Engineer: The target is a bacterial cytoplasmic protein, or possibly one domain of it: MHNKTYLEKVNRCGCFHCLEIFSPDEIFEWIDNEDTALCPYCGIDSVIGESDVLHITEEFLKGMRKRWFSLE

The starting binder is a nanobody, numbered sequentially rather than by an antibody scheme: QVQLVESGGGLVQPGGSLRLSCAASGFTISPNSINWYRQVPGQGLEWVTSINSRGRTRYADSVKGRFTVSRDNPKSTVSLQMNSLKPEDTGVYYCMAVVIEDRLEYHWGQGTQVTVSS

The predicted pose of the binder on its target:
């Protein structure tokens, strides 16, 4: 199923590019037939949803940023 | 035809200010966001700030309170005001535009040098 259906059900989203943590309700742009959310702040396709097994913290997002973007 | 050009870099003393501009041309659709990055000598690329199509901004912790990004949509420019500059801010500053066409496209400028030194 499309990622939009999933993300609209999570409590929180995080961006692992600009590190903002936000509600899925703030997402206003989607690409790839609603499979991919764009961060409502920086516009990058780096949005991840919180789940029962994945808790979003600033430290977690920084780790993902370094891994995916090689950014300091 | 799509082009981003940074300007406004230079040499400044610690505590000084500089204003960078990112001029966009040749875009048929306005960029969804503009991001600034810097390349510090001997280190990797660092994200500095973002401004989206709705004017929302984000800043890296290292520049928060000192840098301000703003957009002039009629002129297709984004400005980065840099105050209270430190030697650590030395580097090449790049703007990058995110554009949504059929897919997400990234367009980079050539960079402008900022040097903060006594």
């Amino acid at each position: 199923m499309h990622n939009k259906t999933y993300l609209e059900k999570v409590n929180r989203c995080g961006c692992f590019h600009c590190l903002e943590i936000f509600s899925p309700d703030e997402i206003f742009e989607w690409i790839d037939n609603e499979d991919t959310a764009l961060c409502p702040y920086c516009g990058i396709d780096s949005v991840i949803g919180e789940s029962d097994v994945l808790h979003i913290t600033e430290e977690f997002l920084k780790g993902m940023r370094k891994r995916w973007f090689s950014l300091e | 035809q799509v082009q981003l050009v940074e300007s406004g870099g230079g040499l400044v003393q610690p505590g000084g200010s500089l204003r960078l501009s990112c001029a966009a041309s040749g875009f048929t659709i306005s960029p969804n966001s503009i991001n600034w990055y810097r390349q510090v000598p001997g280190q990797g690329l660092e994200w500095v700030t973002s401004i989206n199509s709705r004017g929302r901004t984000r800043y890296a912790d290292s520049v928060k309170g000192r840098f301000t990004v703003s957009r002039d949509n009629p002129k297709s420019t984004v400005s980065l005001q840099m105050n209270s500059l430190k030697p650590e801010d030395t580097g090449v500053y790049y703007c990058m535009a995110v554009v949504i066409e059929d897919r997400l496209e990234y367009h980079w400028g050539q960079g402008t040098q900022v040097t903060v030194s006594s």

How does it sit?

Analyst: Every structure and outcome here is a computed prediction, untested by experiment. The nanobody rests mostly on target loops. Its CDR1 and CDR2 meet the stretch from Pro40 to Cys42, with CDR2 arginines reaching target Glu20, Glu26 and Phe28. CDR3 covers target Ile31, Leu38 and Asp45, while the framework meets His17, Cys18 and the target's tail.

Engineer: What happens with arginine 58 to phenylalanine in CDR2, plus tyrosine 106 to methionine in CDR3?

Analyst: That scores far below the starting design, with no reliable pose. Phenylalanine cannot reproduce Arg58's salt bridge to target Glu20 or its hydrogen bond to the Cys18 backbone, and methionine lacks Tyr106's hydroxyl for target Asp45. Either replacement could be responsible.

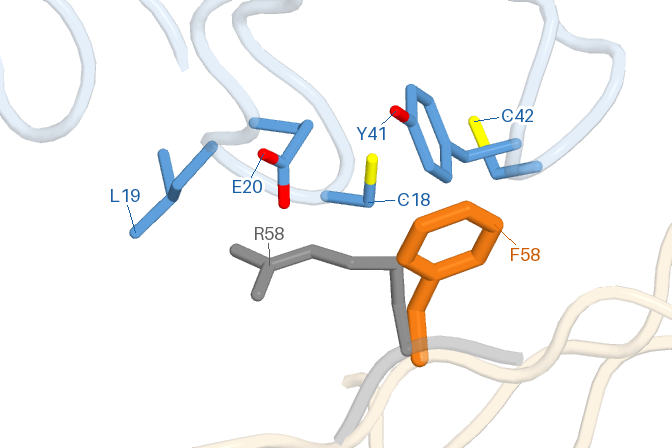
Arginine 58 to phenylalanine near target Cys18, Glu20 and Tyr41, with the old side chain gray, the new orange and target residues blue. These views use one predicted model apiece and draw its polar contacts as dashes; the description keeps to bonds found in a majority of the models.

Engineer: And asparagine 35 to glutamine in CDR1, with isoleucine 100 to tyrosine in CDR3?

Analyst: The modelled interface deteriorates sharply, and the binder's placement becomes uncertain. Asn35 only grazes target His17, Cys42 and Ile44, while Ile100 lies against Leu38. Both new side chains are larger, so crowding is possible at either site.

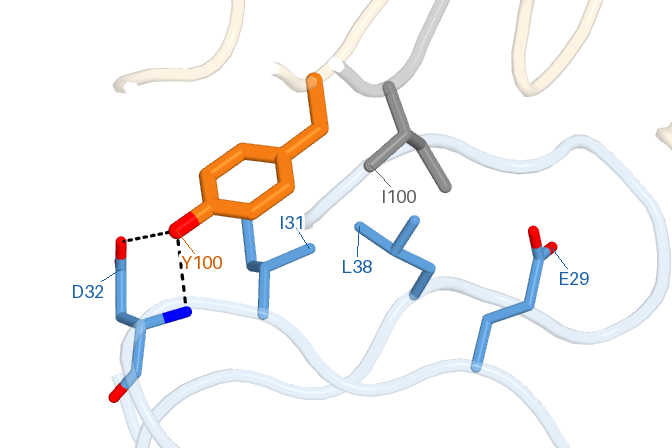
Isoleucine 100 to tyrosine near target Glu29, Ile31 and Leu38.

Engineer: What about tyrosine 106 to tryptophan alone?

Analyst: It badly underperforms the incumbent, our best design so far, in silico. Tyr106 hydrogen-bonds to target Asp45, and in this setting the larger ring may not make up for that hydroxyl. There is no dependable pose to check.

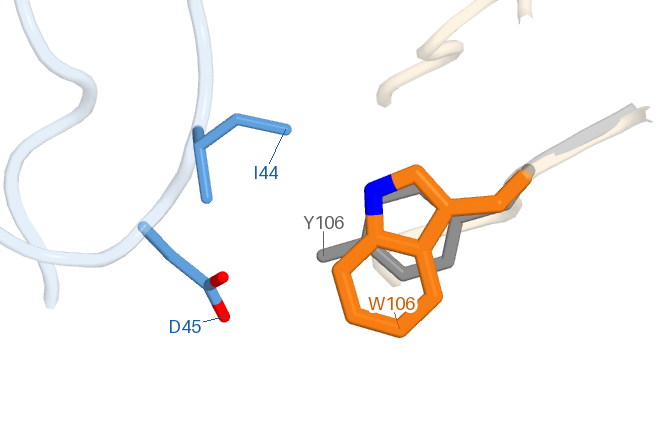
Tyrosine 106 to tryptophan near target Ile44 and Asp45.

Engineer: How does asparagine 32 to threonine in CDR1 fare with arginine 56 to glutamate in CDR2?

Analyst: The pair is predicted to bind far worse, and finds no settled position. Asn32 hydrogen-bonds to target Glu29, while Arg56 lies on Tyr41 and forms a salt bridge with Glu26. Glutamate would turn that attraction into repulsion, although threonine may contribute too.

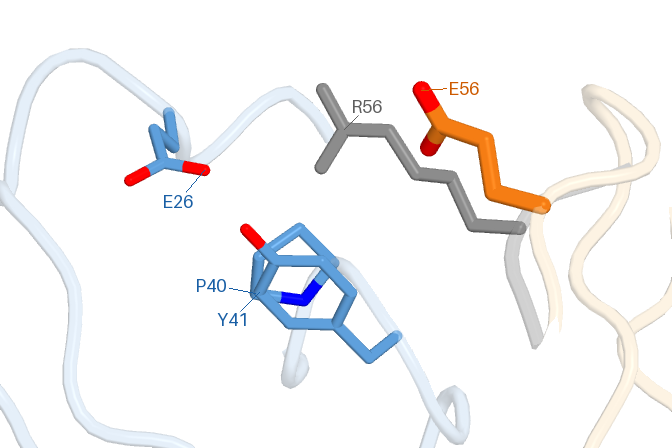
Arginine 56 to glutamate near target Glu26 and Tyr41.

Engineer: And leucine 104 to phenylalanine, in CDR3?

Analyst: It scores level with the incumbent, which stays. The ring keeps leucine's contacts with target Ile31, Leu38 and Asp45 and adds Ile44, while binder Ile100 gains Ile31. There seems to be room here, but little reward for filling it.

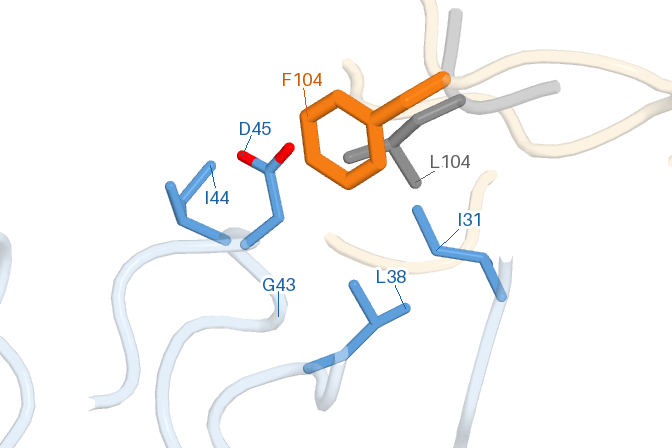
Leucine 104 to phenylalanine near target Ile31, Leu38, Ile44 and Asp45.

Engineer: What does arginine 54 to glutamate do in CDR2?

Analyst: That design is far inferior by the score, without a trustworthy pose. Arg54 lies against target Phe28. Glutamate is shorter and brings negative charge toward an acidic surface, which may explain the result.

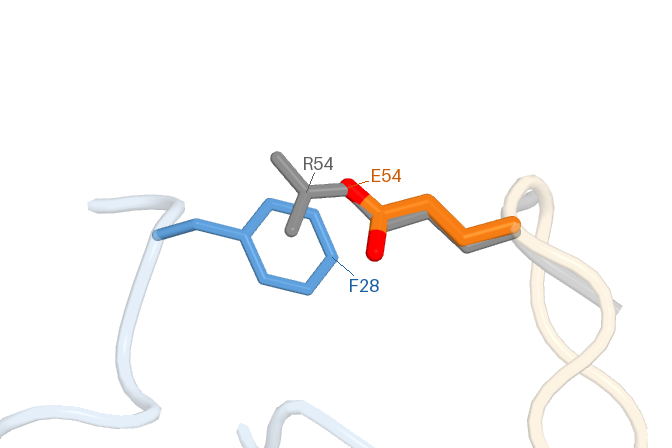
Arginine 54 to glutamate beside target Phe28.

Engineer: Nearby, what about asparagine 52 to lysine?

Analyst: The modelled interface deteriorates severely. Binder Asn52 hydrogen-bonds to the backbone of target Pro40 and rests on Tyr41. Lysine is probably too long for such close quarters, though its placement is unresolved.

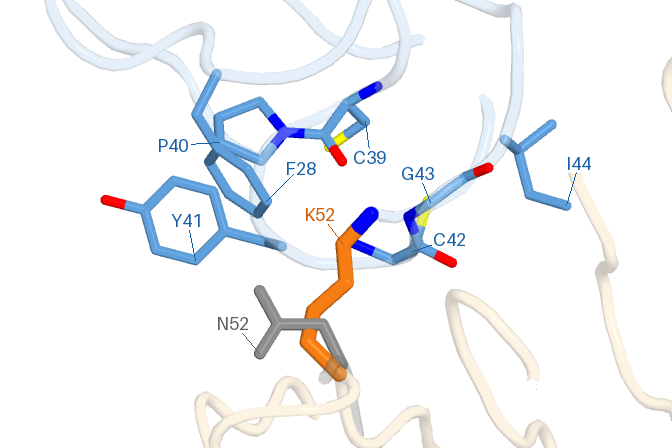
Asparagine 52 to lysine near target Pro40 and Tyr41.

Engineer: And serine 33 to aspartate, in CDR1?

Analyst: It scores far below the incumbent, and no clear pose emerges. Ser33 hydrogen-bonds to the backbone of target Cys42. A larger, charged group is plausibly hard to bury against that loop.

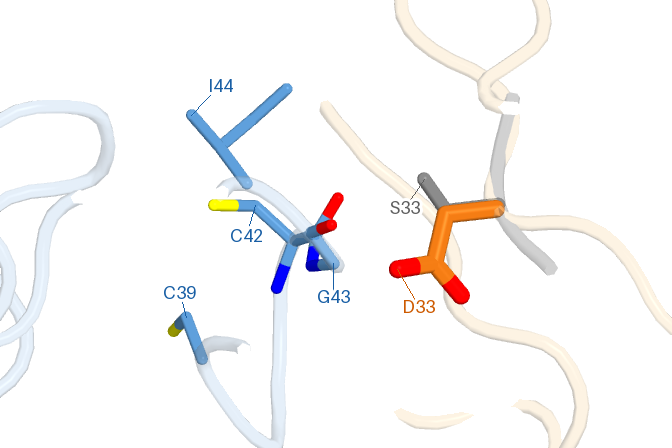
Serine 33 to aspartate near target Cys42 and Gly43.

Engineer: How about serine 50 to tryptophan, in CDR2?

Analyst: Predicted binding is much worse, with no convincing arrangement. Little Ser50 already touches target Cys42, so a double ring probably has nowhere to go.

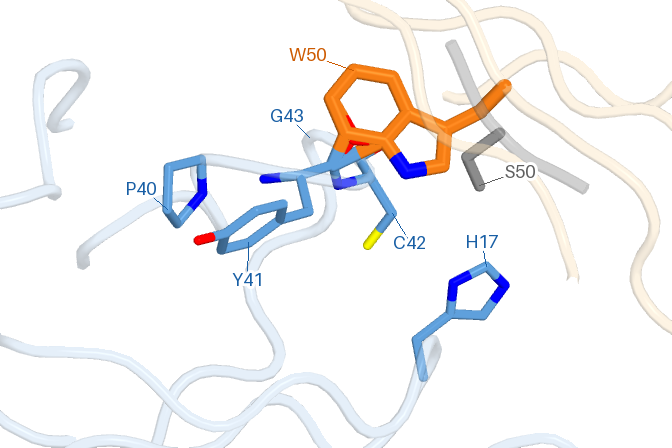
Serine 50 to tryptophan near target His17, Tyr41 and Cys42.

Engineer: What comes of leucine 104 to lysine?

Analyst: It performs about the same in silico, so leucine remains. Lysine gives up target Ile31 and Leu38 but forms a salt bridge with Asp45, and binder Ile100 picks up Ile31. Charge pairing appears to offset the lost hydrophobic contact.

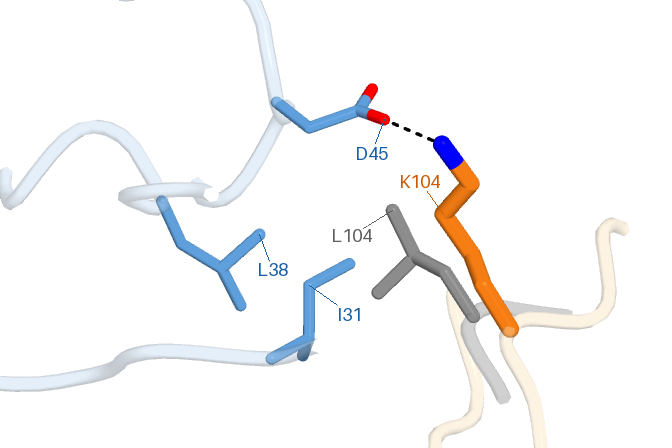
Leucine 104 to lysine near target Ile31, Leu38 and Asp45.

Engineer: And asparagine 32 to glutamine?

Analyst: The score is essentially unchanged, and the incumbent stands. The hydrogen bond to target Glu29 disappears, with glutamine only brushing Glu29 and Leu38, while binder Ile100 moves against Glu29. That bond looks dispensable.

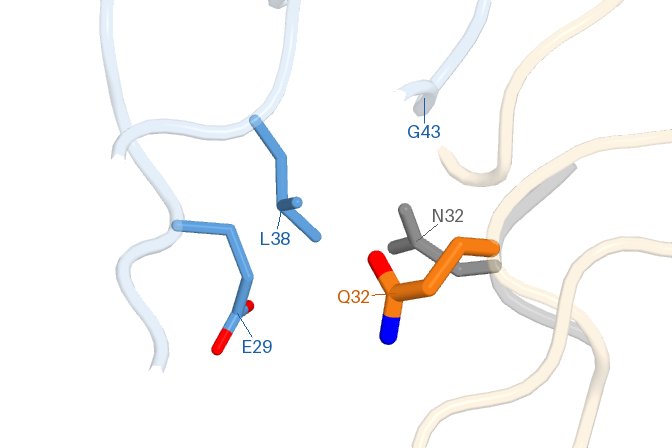
Asparagine 32 to glutamine near target Glu29 and Leu38.

Engineer: What about serine 33 to valine together with serine 50 to threonine?

Analyst: Together they underperform heavily in silico, yielding no credible pose. Both serines meet target Cys42. Valine removes a hydrogen-bonding hydroxyl, and both replacements add branching where space may be tight, so the blame cannot be assigned.

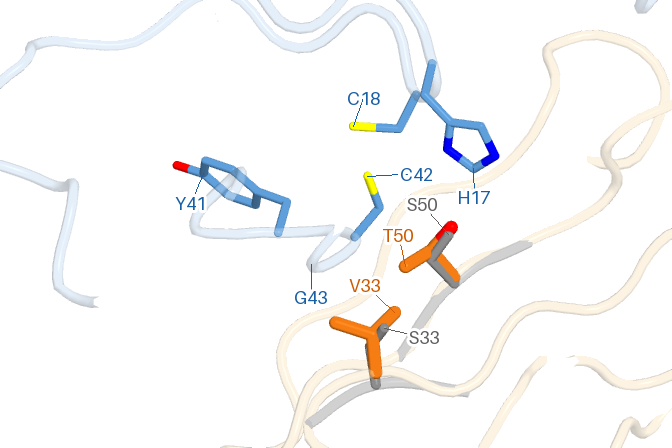
Serine 33 to valine and serine 50 to threonine near target Tyr41 and Cys42.

Engineer: And asparagine 52 to serine with arginine 58 to serine?

Analyst: This design scores above the incumbent and takes its place. Ser52 keeps the contacts with target Pro40 and Tyr41 and adds a backbone-to-backbone hydrogen bond with Tyr41. Ser58 hydrogen-bonds to target Glu20, giving up the salt bridge and the bond to Cys18. Elsewhere, binder Ser33 settles against Cys42 and Ile100 against Glu29, while Asn32 loses its bond. Smaller side chains may let CDR2 sit closer, but neither can be credited alone.

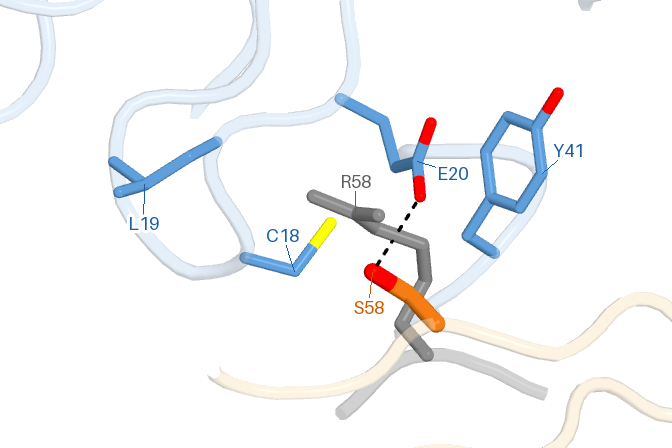
Arginine 58 to serine near target Cys18, Glu20 and Tyr41.

Engineer: With both serines carried forward, what of arginine 54 to tyrosine plus tyrosine 106 to isoleucine?

Analyst: The result is far inferior by the score, and the pose is undetermined. Arg54 lies on target Phe28, and Tyr106 now rests on Ile44. A rigid ring might fit poorly at the first site, or a shorter side chain fall short at the second.

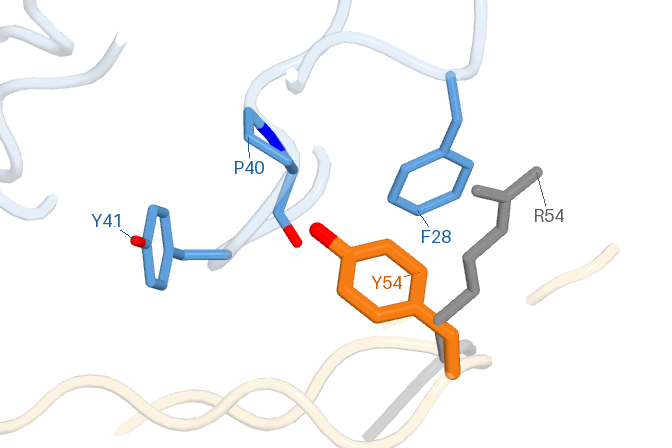
Arginine 54 to tyrosine near target Phe28, Pro40 and Tyr41.

Engineer: How about asparagine 32 to tyrosine, with serine 58 to arginine?

Analyst: The design is predicted to bind worse than the incumbent. Arg58 recovers its bonds to target Glu20 and Cys18, but Tyr32 finds no lasting partner where asparagine at least skimmed the surface. Binder Ser33 loses its bond to Cys42, and Ile100 leaves Glu29. Restoring a salt bridge does not guarantee a gain, though either replacement could cause the drop.

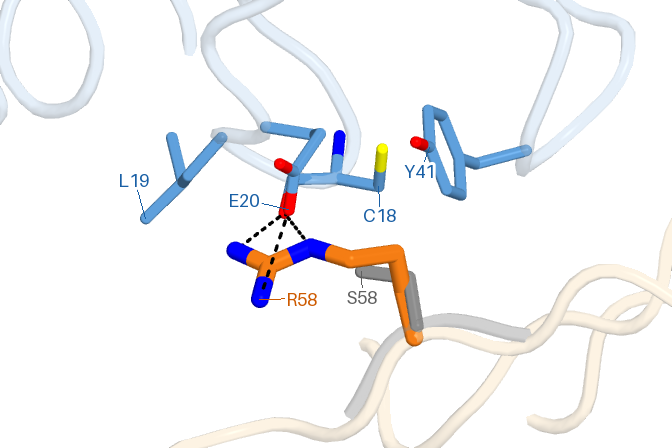
Serine 58 to arginine near target Cys18, Glu20 and Tyr41.

Engineer: And serine 33 to arginine alongside serine 50 to leucine?

Analyst: The modelled interface deteriorates drastically, leaving no firm placement. Both serines sit against target Cys42, with Ser33 bonded to its backbone. Every enlargement at these positions, single or paired, has fared badly, suggesting a tight fit.

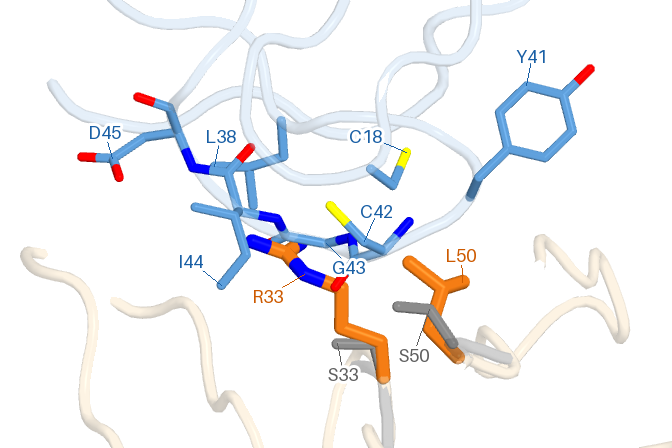
Serine 33 to arginine and serine 50 to leucine near target Tyr41, Cys42 and Gly43.

Engineer: What does tyrosine 106 to tryptophan do on the present incumbent?

Analyst: Here it outperforms the incumbent in silico and is kept. Tryptophan retains target Ile44 and reaches Phe69. Binder Asn32 regains its bond to Glu29, while Ser33's packing on Cys42, Asn35's bond to that backbone and Ile100's contact with Glu29 are lost. Unlike in the starting design, the tyrosine being replaced has no bond to target Asp45. The CDR2 serines may have shifted the fit so that a broader hydrophobic ring pays.

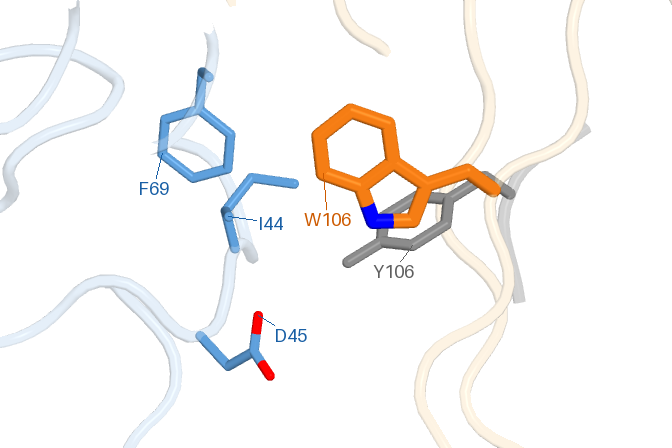
Tyrosine 106 to tryptophan near target Ile44, Asp45 and Phe69.

Engineer: And valine 98 to proline, in CDR3?

Analyst: It is superior by the score and becomes the incumbent. Valine hardly reaches target Gly43 and Ile44, whereas proline nestles against both and may stiffen the loop. Binder Asn35 regains its bond to the Cys42 backbone, although Asn32 and Ser33 lose their hydrogen bonds and Ile100 leaves Leu38.

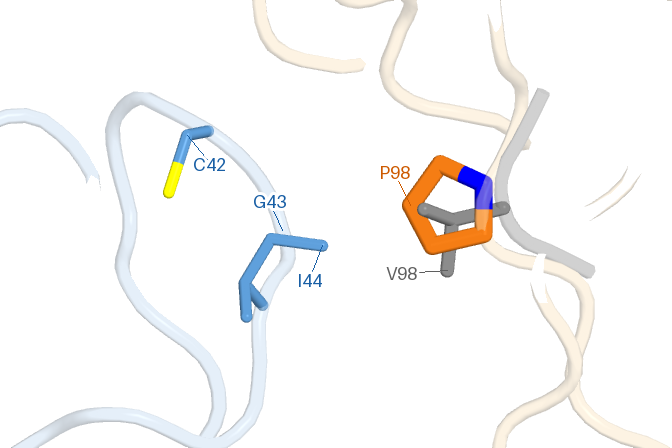
Valine 98 to proline near target Cys42, Gly43 and Ile44.

Engineer: Which design comes out best overall?

Analyst: That one, carrying Ser52, Ser58, Pro98 and Trp106. It scores far above the start, with a confidently predicted interface: QVQLVESGGGLVQPGGSLRLSCAASGFTISPNSINWYRQVPGQGLEWVTSISSRGRTSYADSVKGRFTVSRDNPKSTVSLQMNSLKPEDTGVYYCMAPVIEDRLEWHWGQGTQVTVSS

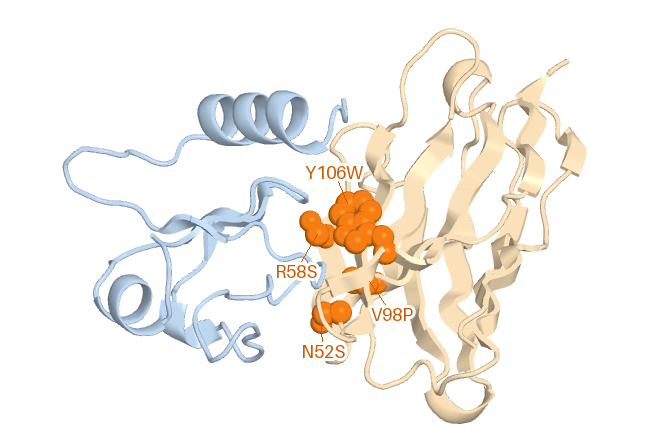
The final complex, with the target pale blue, the binder pale orange and side chains that differ from the start as orange spheres.

Engineer: So what does this target want from a binder?

Analyst: The predictions favor a close fit around the target loop from Pro40 to Ile44. That means small polar residues at binder positions 33, 50 and 52, with Asn35 and Ser52 bonding to the loop's backbone. Ser58, introduced alongside Ser52, serves target Glu20. With that pair in place, Trp106 suits target Ile44 and Phe69, and Pro98 suits Gly43 and Ile44.

The best design keeps Arg54 on target Phe28 and Arg56 paired with Glu26. Its framework residues Tyr37, Leu45 and Trp47, never varied, cover target His17, Cys18 and Leu71. Position 104 accepts leucine, phenylalanine or lysine, and position 32 tolerates glutamine.

The predictions argue against bulk or charge beside target Cys42, lysine at binder position 52, and glutamate at 54 and probably 56. They also warn against judging a replacement apart from its surroundings, since Trp106 helps only once CDR2 has changed.